# An antibody Fv against a glutaredoxin domain-containing protein

The surface this antibody covers on its target, a glutaredoxin domain-containing protein, is a helix rich in aromatic and basic side chains, together with neighbouring loops and the start of another helix. All structures and binding effects described here are computed, not measured.

Target sequence: MLKLPIIKIYGANRCHKTQYYIHYFKSRNINFQFYDVEENEFYADELRNLYENRKLNFPTIVIGTKRLRNPKETEIGKELQKLTEK

Starting Fv: VH: QVQLVQSGAEVKKPGSSVKVSCKASGGSFSRHPISWVRQAPGQGLEWMGGILLIFDIVNYAQKFQGRVTITADESTSTAYMELSSLRSEDTAVYYCARDIEGDGPFSWSFEVWGQGTLVTVSS VL: AIRMTQSPSSVSASVGDRVTITCRASQGIEDYVAWYQQKPGRAPKLLISTANKLQSGVPSRFSGGGSGRGFTLTISSLQLEDFATYYCQQDYSVPLTFGQGTKVEIK

Predicted structure:
Amino acid sequence: MLKLPIIKIYGANRCHKTQYYIHYFKSRNINFQFYDVEENEFYADELRNLYENRKLNFPTIVIGTKRLRNPKETEIGKELQKLTEK
Amino acid sequence: QVQLVQSGAEVKKPGSSVKVSCKASGGSFSRHPISWVRQAPGQGLEWMGGILLIFDIVNYAQKFQGRVTITADESTSTAYMELSSLRSEDTAVYYCARDIEGDGPFSWSFEVWGQGTLVTVSS
Amino acid sequence: AIRMTQSPSSVSASVGDRVTITCRASQGIEDYVAWYQQKPGRAPKLLISTANKLQSGVPSRFSGGGSGRGFTLTISSLQLEDFATYYCQQDYSVPLTFGQGTKVEIK
């Protein structure tokens, strides 16, 4: 199956949970884009606008249309599996 | 249940090196970060660095960068911390520690601690 | 590195007292704070993770709170076994850092 996901990680380079998912996707050869919200206020505002309470929670991971706020690894696995089903 | 057992106390001369081992049992090894924390007599806790073997991630506190080497051996479930160019202020109890979380991302807070290894640096 | 500043450095208290220890981070760390208890000659014991999550086996008189930069550990009714040194720790970013400690002593 051809994967066409835009996977986005909103977080901070210095945040260890953000780094966990950066390495998680790299180790699986899954393409993603990392947006450091501490280095770029535009991304911080974008993340705040995703949620009614406007709180920043690192990491927030977007897989296709699904937004996962500070997810557990099993949650990520479920969403990835959905992308590989035929 | 996870247990961490450390190597025994050491007495070292200034300028030498020490290598402390931390053997884990009772759980998975390579998926959990293992950290090294030291405590000088009468002082607070100081994180030195840690290793997450599954991703080949090793991080060091800047204070110890260049003097500390942290490694791990999955086949023996053992982590190691080596501190070189020892000084008298390196006299401390050295702990290894990790979490017990069942699902990632795994925590860098420390639910399980080794018993501690006293390293004394004196002439 | 993120500095973690505890206050007070020490507190003298009696059994039954309510004790509150504060910890301030030099930068925002969301709720990524852990609290430890340490008795002399022993390894630290984790009490609280993620600012307010009580660890299994820790008495309910311990509670944690706060987010962002300001955090608290509260002992609602101090017991004899609670006389110890307490440390906060941020687990948000490397290097991980501890507060300098708060000694809770018998009055």

Binder residues carry the prefix H: for the heavy chain or L: for the light chain, and target residues have none. Numbering is sequential along each chain and follows no antibody scheme.

In the starting model, CDR-H2 and CDR-H3 lie against the helix bearing His16, Lys17, Tyr20, Tyr21 and His23, and CDR-H3 also reaches Glu73 and Thr74. The light chain meets His16, Lys17 and the loop residues Arg14, Cys15, Glu38 and Phe58. Each variant is made from the best design so far and compared with it.

## The aromatic helix and its flanking loops

H:Phe106→Tyr is predicted to impair binding greatly. The original CDR-H3 phenylalanine rests against Tyr20, whereas the variant cannot be placed reliably on the target. The added hydroxyl may lack room or a partner, but there are no dependable contacts to check this against. Phenylalanine stays.

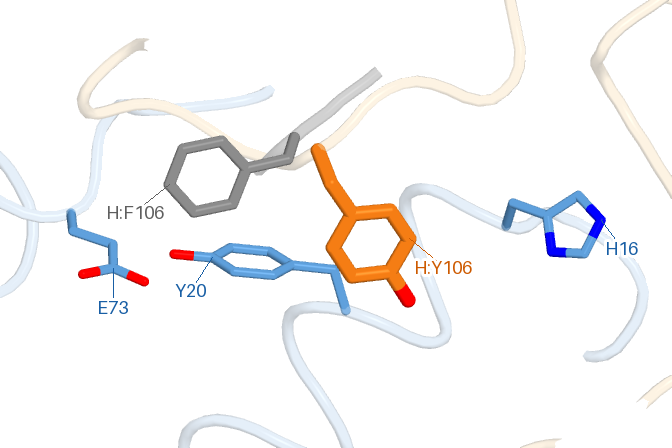
H:Phe106→Tyr near His16, Tyr20 and Glu73, with the old side chain in gray, the new one in orange and target residues in blue. Each close-up shows one of several predicted models, with close polar atoms joined by dashes; only those that persist from model to model count as bonds in the text.

With L:Ser93→Val, computed binding goes down. This CDR-L3 serine lies against Arg14, and with valine the model settles on no clear binding arrangement. A branched, nonpolar side chain may fit poorly beside the arginine, and the change is dropped.

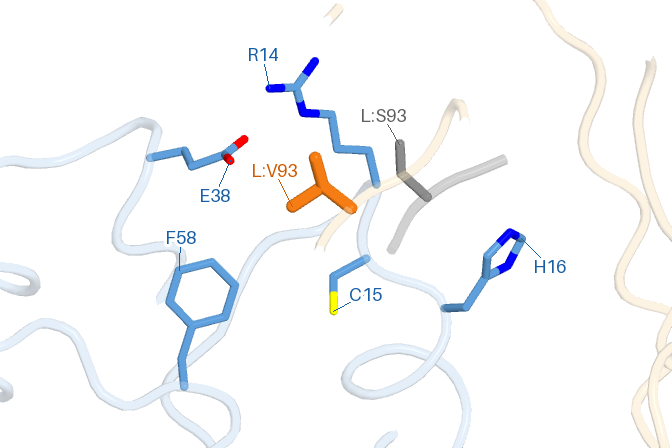
L:Ser93→Val with Arg14, Cys15, His16, Glu38 and Phe58.

H:Pro105→Leu gives a much poorer predicted binder. Proline nestles among Lys17, Tyr20 and Tyr21, while the leucine variant has no trustworthy placement. The compact ring restricts the backbone, so it probably both fits this spot and shapes CDR-H3. It is retained.

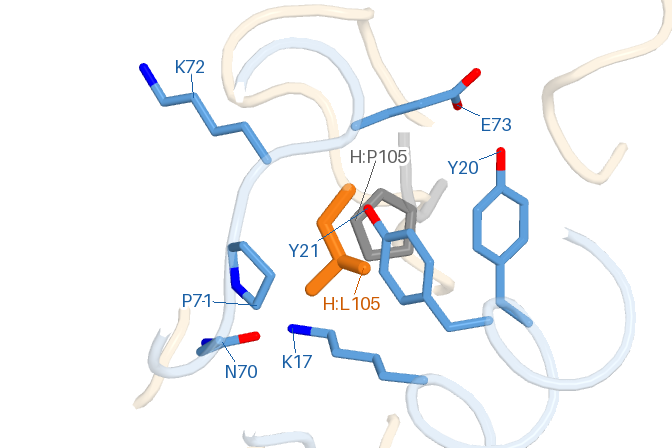
H:Pro105→Leu with Lys17, Tyr20, Tyr21 and the stretch from Asn70 to Glu73.

L:Glu30→Leu is predicted to improve binding. In CDR-L1, the glutamate hydrogen-bonds to the backbone of Phe58, and leucine instead makes nonpolar contact with that residue. Covering an aromatic side chain with hydrocarbon plausibly pays better than holding a charged group away from water. This variant becomes the best design so far.

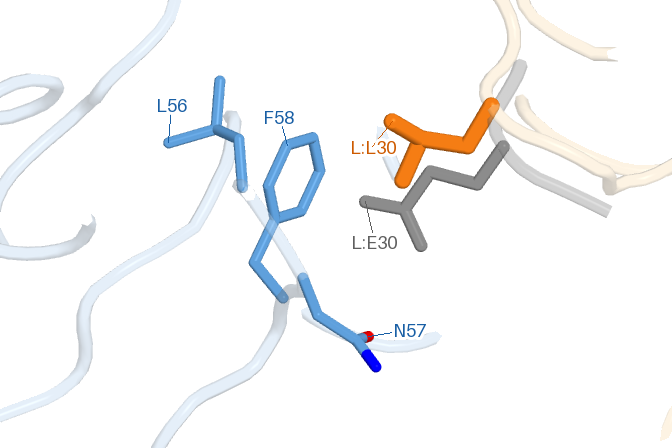
L:Glu30→Leu beside Leu56, Asn57 and Phe58.

## The loops around Lys17

H:Gly104→Phe lowers computed binding. Glycine forms a backbone-to-backbone hydrogen bond with Glu73, which phenylalanine exchanges for contact with Asn70. H:Asp103 also loses its bond to the Thr74 backbone, although H:Trp108 gains one to His16. The bulky ring seems to displace the loop, and glycine is kept.

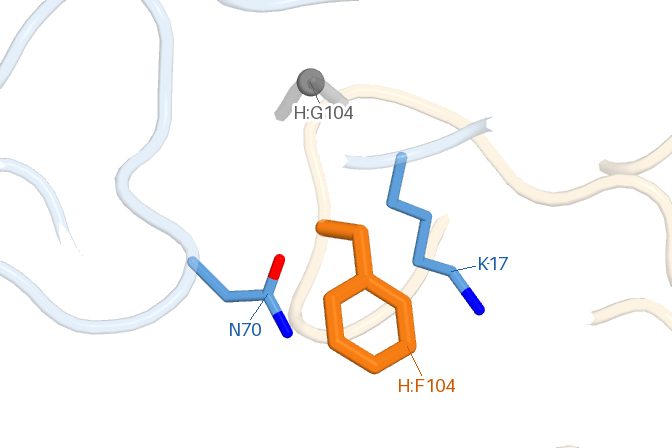
H:Gly104→Phe near Lys17 and Asn70, with the old binder laid onto the new pose.

The H:Pro105→Ile variant is a poorer predicted binder. Isoleucine keeps contact with Tyr21 and reaches Lys72, but lets go of Lys17 and Tyr20. The bonds from H:Asp103 and H:Gly104 to the target backbone disappear, and H:Arg31 approaches the similarly charged Arg28. As with leucine, hydrophobicity apparently cannot replace proline's shape, so proline remains.

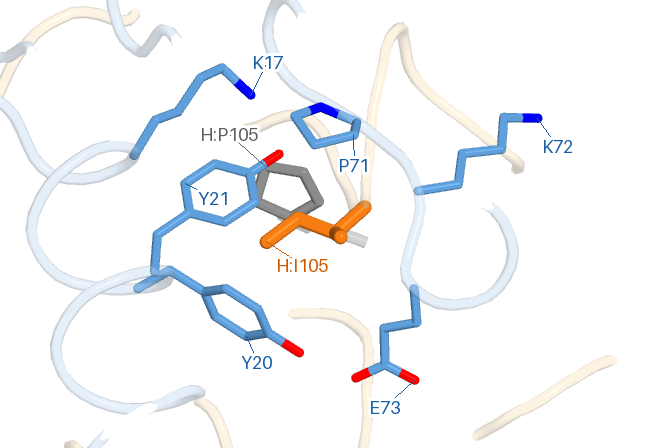
H:Pro105→Ile with Lys17, Tyr20, Tyr21, Pro71, Lys72 and Glu73.

L:Tyr32→Ile is predicted to impair binding. The CDR-L1 tyrosine lies against Cys15 and Lys17 and hydrogen-bonds to the Phe58 backbone. Isoleucine, shorter and without a hydroxyl, makes no lasting contact with the target. The site appears to need tyrosine's reach and polar tip, and the change is discarded.

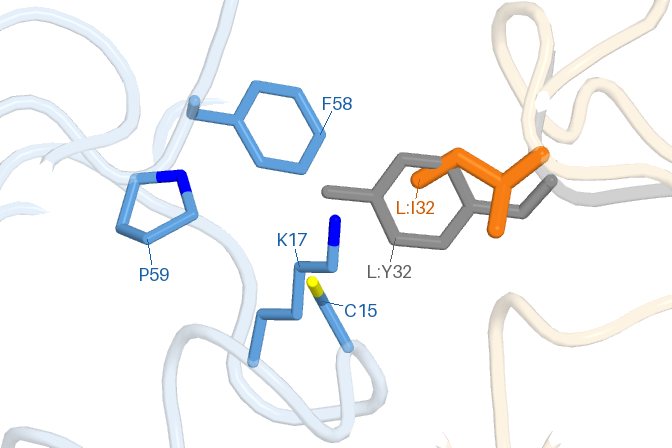
L:Tyr32→Ile with Cys15, Lys17, Phe58 and Pro59.

## Around Arg14, His16 and Phe58

For H:Leu52→Glu/L:Tyr92→Arg/L:Ser93→Gly, computed binding goes down sharply. H:Leu52 in CDR-H2 touches Tyr20, but glutamate finds no steady partner. L:Tyr92 sits among Arg14, Cys15, Glu38 and Phe58, hydrogen-bonding to Glu38 and, backbone to backbone, to His16. Arginine keeps Phe58 and forms a salt bridge with Glu38, but loses the His16 bond and brings positive charge near Arg14. Glycine only grazes Arg14 and Cys15. Elsewhere, H:Phe55 leaves Tyr24 and L:Tyr32 leaves Lys17. No single change can be blamed, and none is kept.

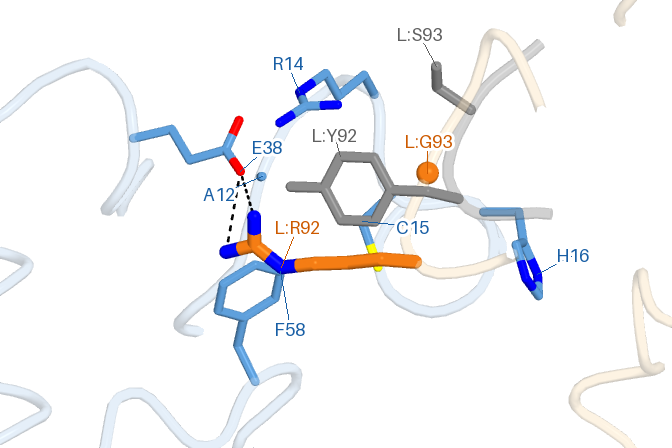
L:Tyr92→Arg/L:Ser93→Gly with Ala12, Arg14, Cys15, His16, Glu38 and Phe58.

L:Asp91→Gln makes a far poorer predicted binder. This CDR-L3 aspartate bonds to His16 through its backbone, and the glutamine variant yields no convincing complex. Since glutamine has the same backbone atoms, the lost charge or extra length is the likelier cause. Aspartate stays.

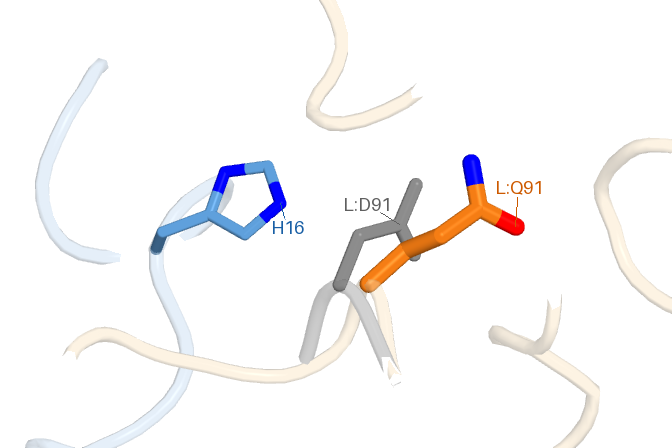
L:Asp91→Gln near His16, with the variant laid onto the earlier design's pose.

After L:Leu30→Trp, computed binding falls. Tryptophan keeps leucine's contact with Phe58, adds Leu56 and hydrogen-bonds to Glu38, while H:Trp108 gains a bond to His16. Across the interface, however, H:Asp103 and H:Gly104 lose their hydrogen bonds to Thr74 and Glu73. The larger ring may tilt the whole Fv, so local gains come at a distant cost. Leucine is retained.

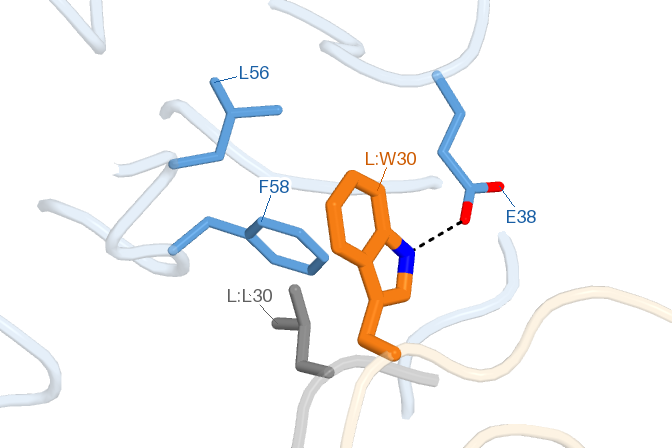
L:Leu30→Trp with Glu38, Leu56 and Phe58.

H:Phe106→His/L:Tyr92→Phe/L:Val94→Glu is predicted to improve binding. Histidine contacts Lys72 where the old ring met Tyr20. L:Phe92 gives up Glu38 but keeps Arg14, Cys15, Phe58 and the backbone bond to His16. At L:94, a glancing contact with Arg14 becomes one with His16. Arg69 gains a salt bridge from L:Asp31 and a hydrogen bond from L:Tyr32.

There are costs too: H:Gly104 loses its bond to Glu73, H:Pro105 leaves Tyr21, L:Ser93 leaves Arg14, and H:Arg31 nears Arg28. The new polar contacts may outweigh these, though the credit cannot be divided among the changes. All three enter the best design so far.

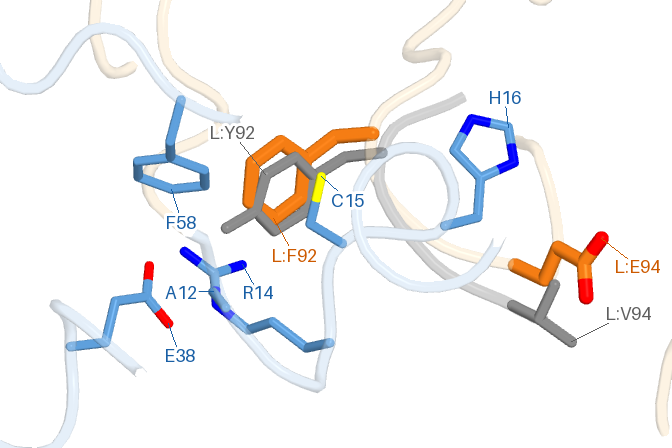
L:Tyr92→Phe/L:Val94→Glu with Ala12, Arg14, Cys15, His16, Glu38 and Phe58.

With L:Asp91→His, the Fv is a poorer predicted binder. Histidine preserves the backbone bond to His16 but not the salt bridge that aspartate makes with Lys17 in this design. H:Gly104 and H:Pro105 recover earlier contacts, while the pairings of H:His106 with Lys72, L:Asp31 with Arg69 and L:Tyr32 with the Phe58 backbone are lost. Together with glutamine, this suggests that a short, negative side chain suits the site. Aspartate remains.

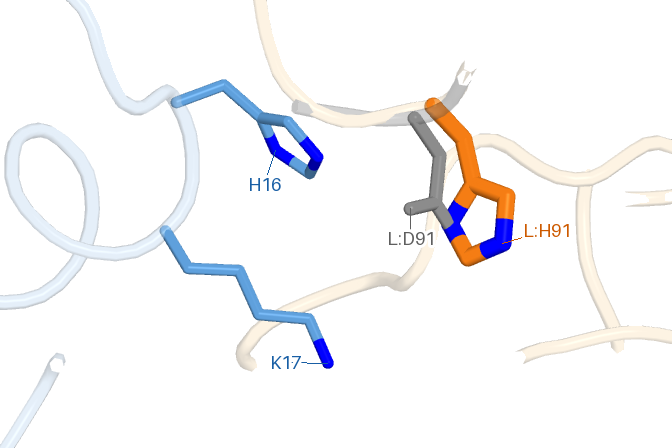
L:Asp91→His beside His16 and Lys17.

## The Glu73 edge and His16

H:Asp103→Tyr/H:Ser107→Asp/L:Phe92→Asp is predicted to impair binding severely. Beforehand, H:Asp103 lies against Glu73 and hydrogen-bonds to Thr74, H:Ser107 brushes Lys17, and L:Phe92 covers Arg14, Cys15 and Phe58. The variant has no reliable pose. Removing that aromatic ring or crowding CDR-H3 could each contribute, but the effects cannot be separated, and the set is dropped.

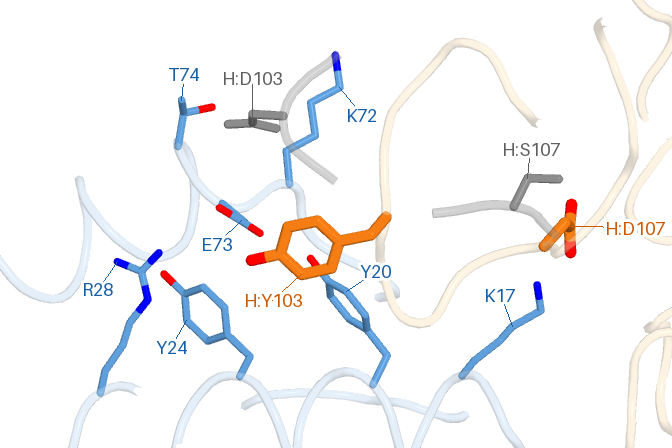
H:Asp103→Tyr/H:Ser107→Asp with Lys17, Tyr20, Tyr24, Arg28, Lys72, Glu73 and Thr74, the variant laid onto the earlier design's pose.

H:Gly104→Ile sends computed binding far down. Glycine now only skims Tyr20 and Glu73, whereas isoleucine presses against Glu73 and restores the backbone bond. H:Pro105 regains Tyr21 and L:Ser93 regains Arg14, but the light chain loses its links to Arg69 and the L:Asp91 salt bridge with Lys17. As with phenylalanine, bulk here seems to unsettle other contacts, so glycine stays.

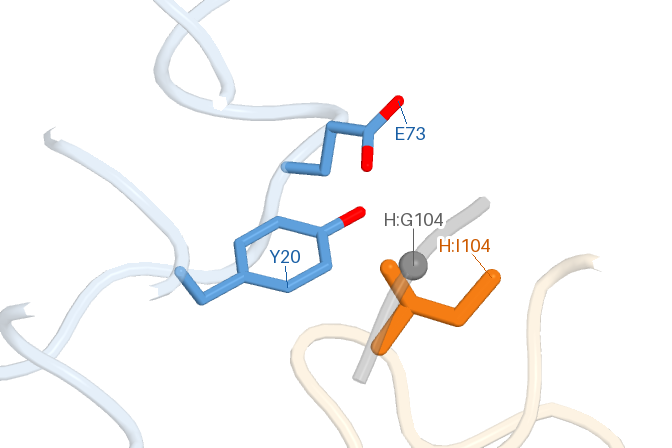
H:Gly104→Ile near Tyr20 and Glu73.

H:Asp103→Gly leaves predicted binding about the same. Aspartate's hydrogen bonds to Thr74 give way to a backbone bond with Glu73, while H:Pro105 gains contact with Lys17 and Tyr21 and a backbone bond to Lys17. These gains may offset the loss, suggesting that the side chain is dispensable. With no clear advantage, the change is not adopted.

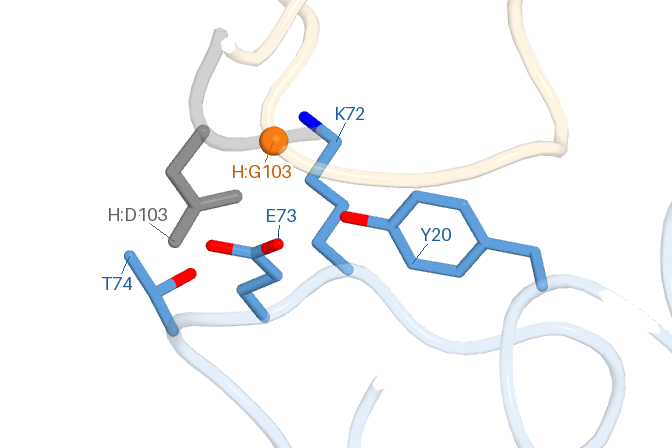
H:Asp103→Gly with Tyr20, Lys72, Glu73 and Thr74.

With L:Leu96→Arg, computed binding goes up. The CDR-L3 leucine hardly reaches His16, whereas the longer arginine lies against it. H:Pro105 gains contact with Lys17 and Tyr21 and a backbone bond to Lys17, while the Arg69 links are lost. Similar proline gains accompanied H:Asp103→Gly without benefit, so fuller coverage of His16 is a plausible explanation. The change is kept.

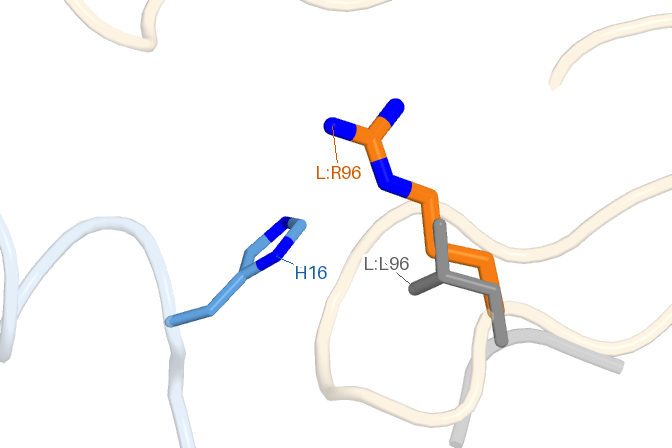
L:Leu96→Arg beside His16.

## The whole interface

The best design overall carries H:Phe106→His/L:Glu30→Leu/L:Tyr92→Phe/L:Val94→Glu/L:Leu96→Arg. It is a much better predicted binder than the starting Fv, and its interface is modelled with confidence.

Final Fv: VH: QVQLVQSGAEVKKPGSSVKVSCKASGGSFSRHPISWVRQAPGQGLEWMGGILLIFDIVNYAQKFQGRVTITADESTSTAYMELSSLRSEDTAVYYCARDIEGDGPHSWSFEVWGQGTLVTVSS VL: AIRMTQSPSSVSASVGDRVTITCRASQGILDYVAWYQQKPGRAPKLLISTANKLQSGVPSRFSGGGSGRGFTLTISSLQLEDFATYYCQQDFSEPRTFGQGTKVEIK

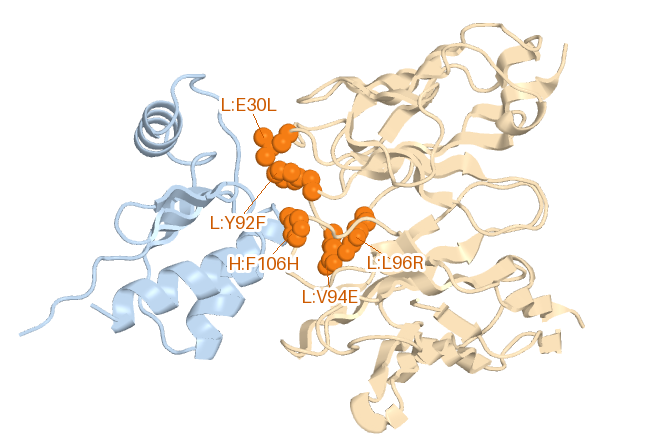
The final complex, with the target in pale blue, the binder in pale orange and side chains that differ from the start as orange spheres.

The predictions favor a binder that surrounds His16 and Lys17. L:Asp91 supplies a short acid for Lys17, L:Tyr32 a ring with a hydrogen-bonding tip, and L:Arg96 the length to reach His16. Near Phe58, they favor a medium-sized hydrophobic residue at L:30 and apparently an aromatic ring at L:92. H:His106 and L:Glu94 are supported only in combination with L:Phe92.

On the heavy chain, they favor glycine at H:104 and proline at H:105, with more latitude at H:103. H:Leu52, H:Phe55 and H:Ile57 provide nonpolar cover along the helix, though none is tested alone.

The predictions argue against bulk at H:104, replacing the proline, tyrosine at H:106, tryptophan at L:30, valine at L:93, and giving up L:Tyr32 or L:Asp91. Charged residues at L:92 appear only in combinations with much poorer predicted binding. Throughout, an added contact needs weighing against what it displaces elsewhere.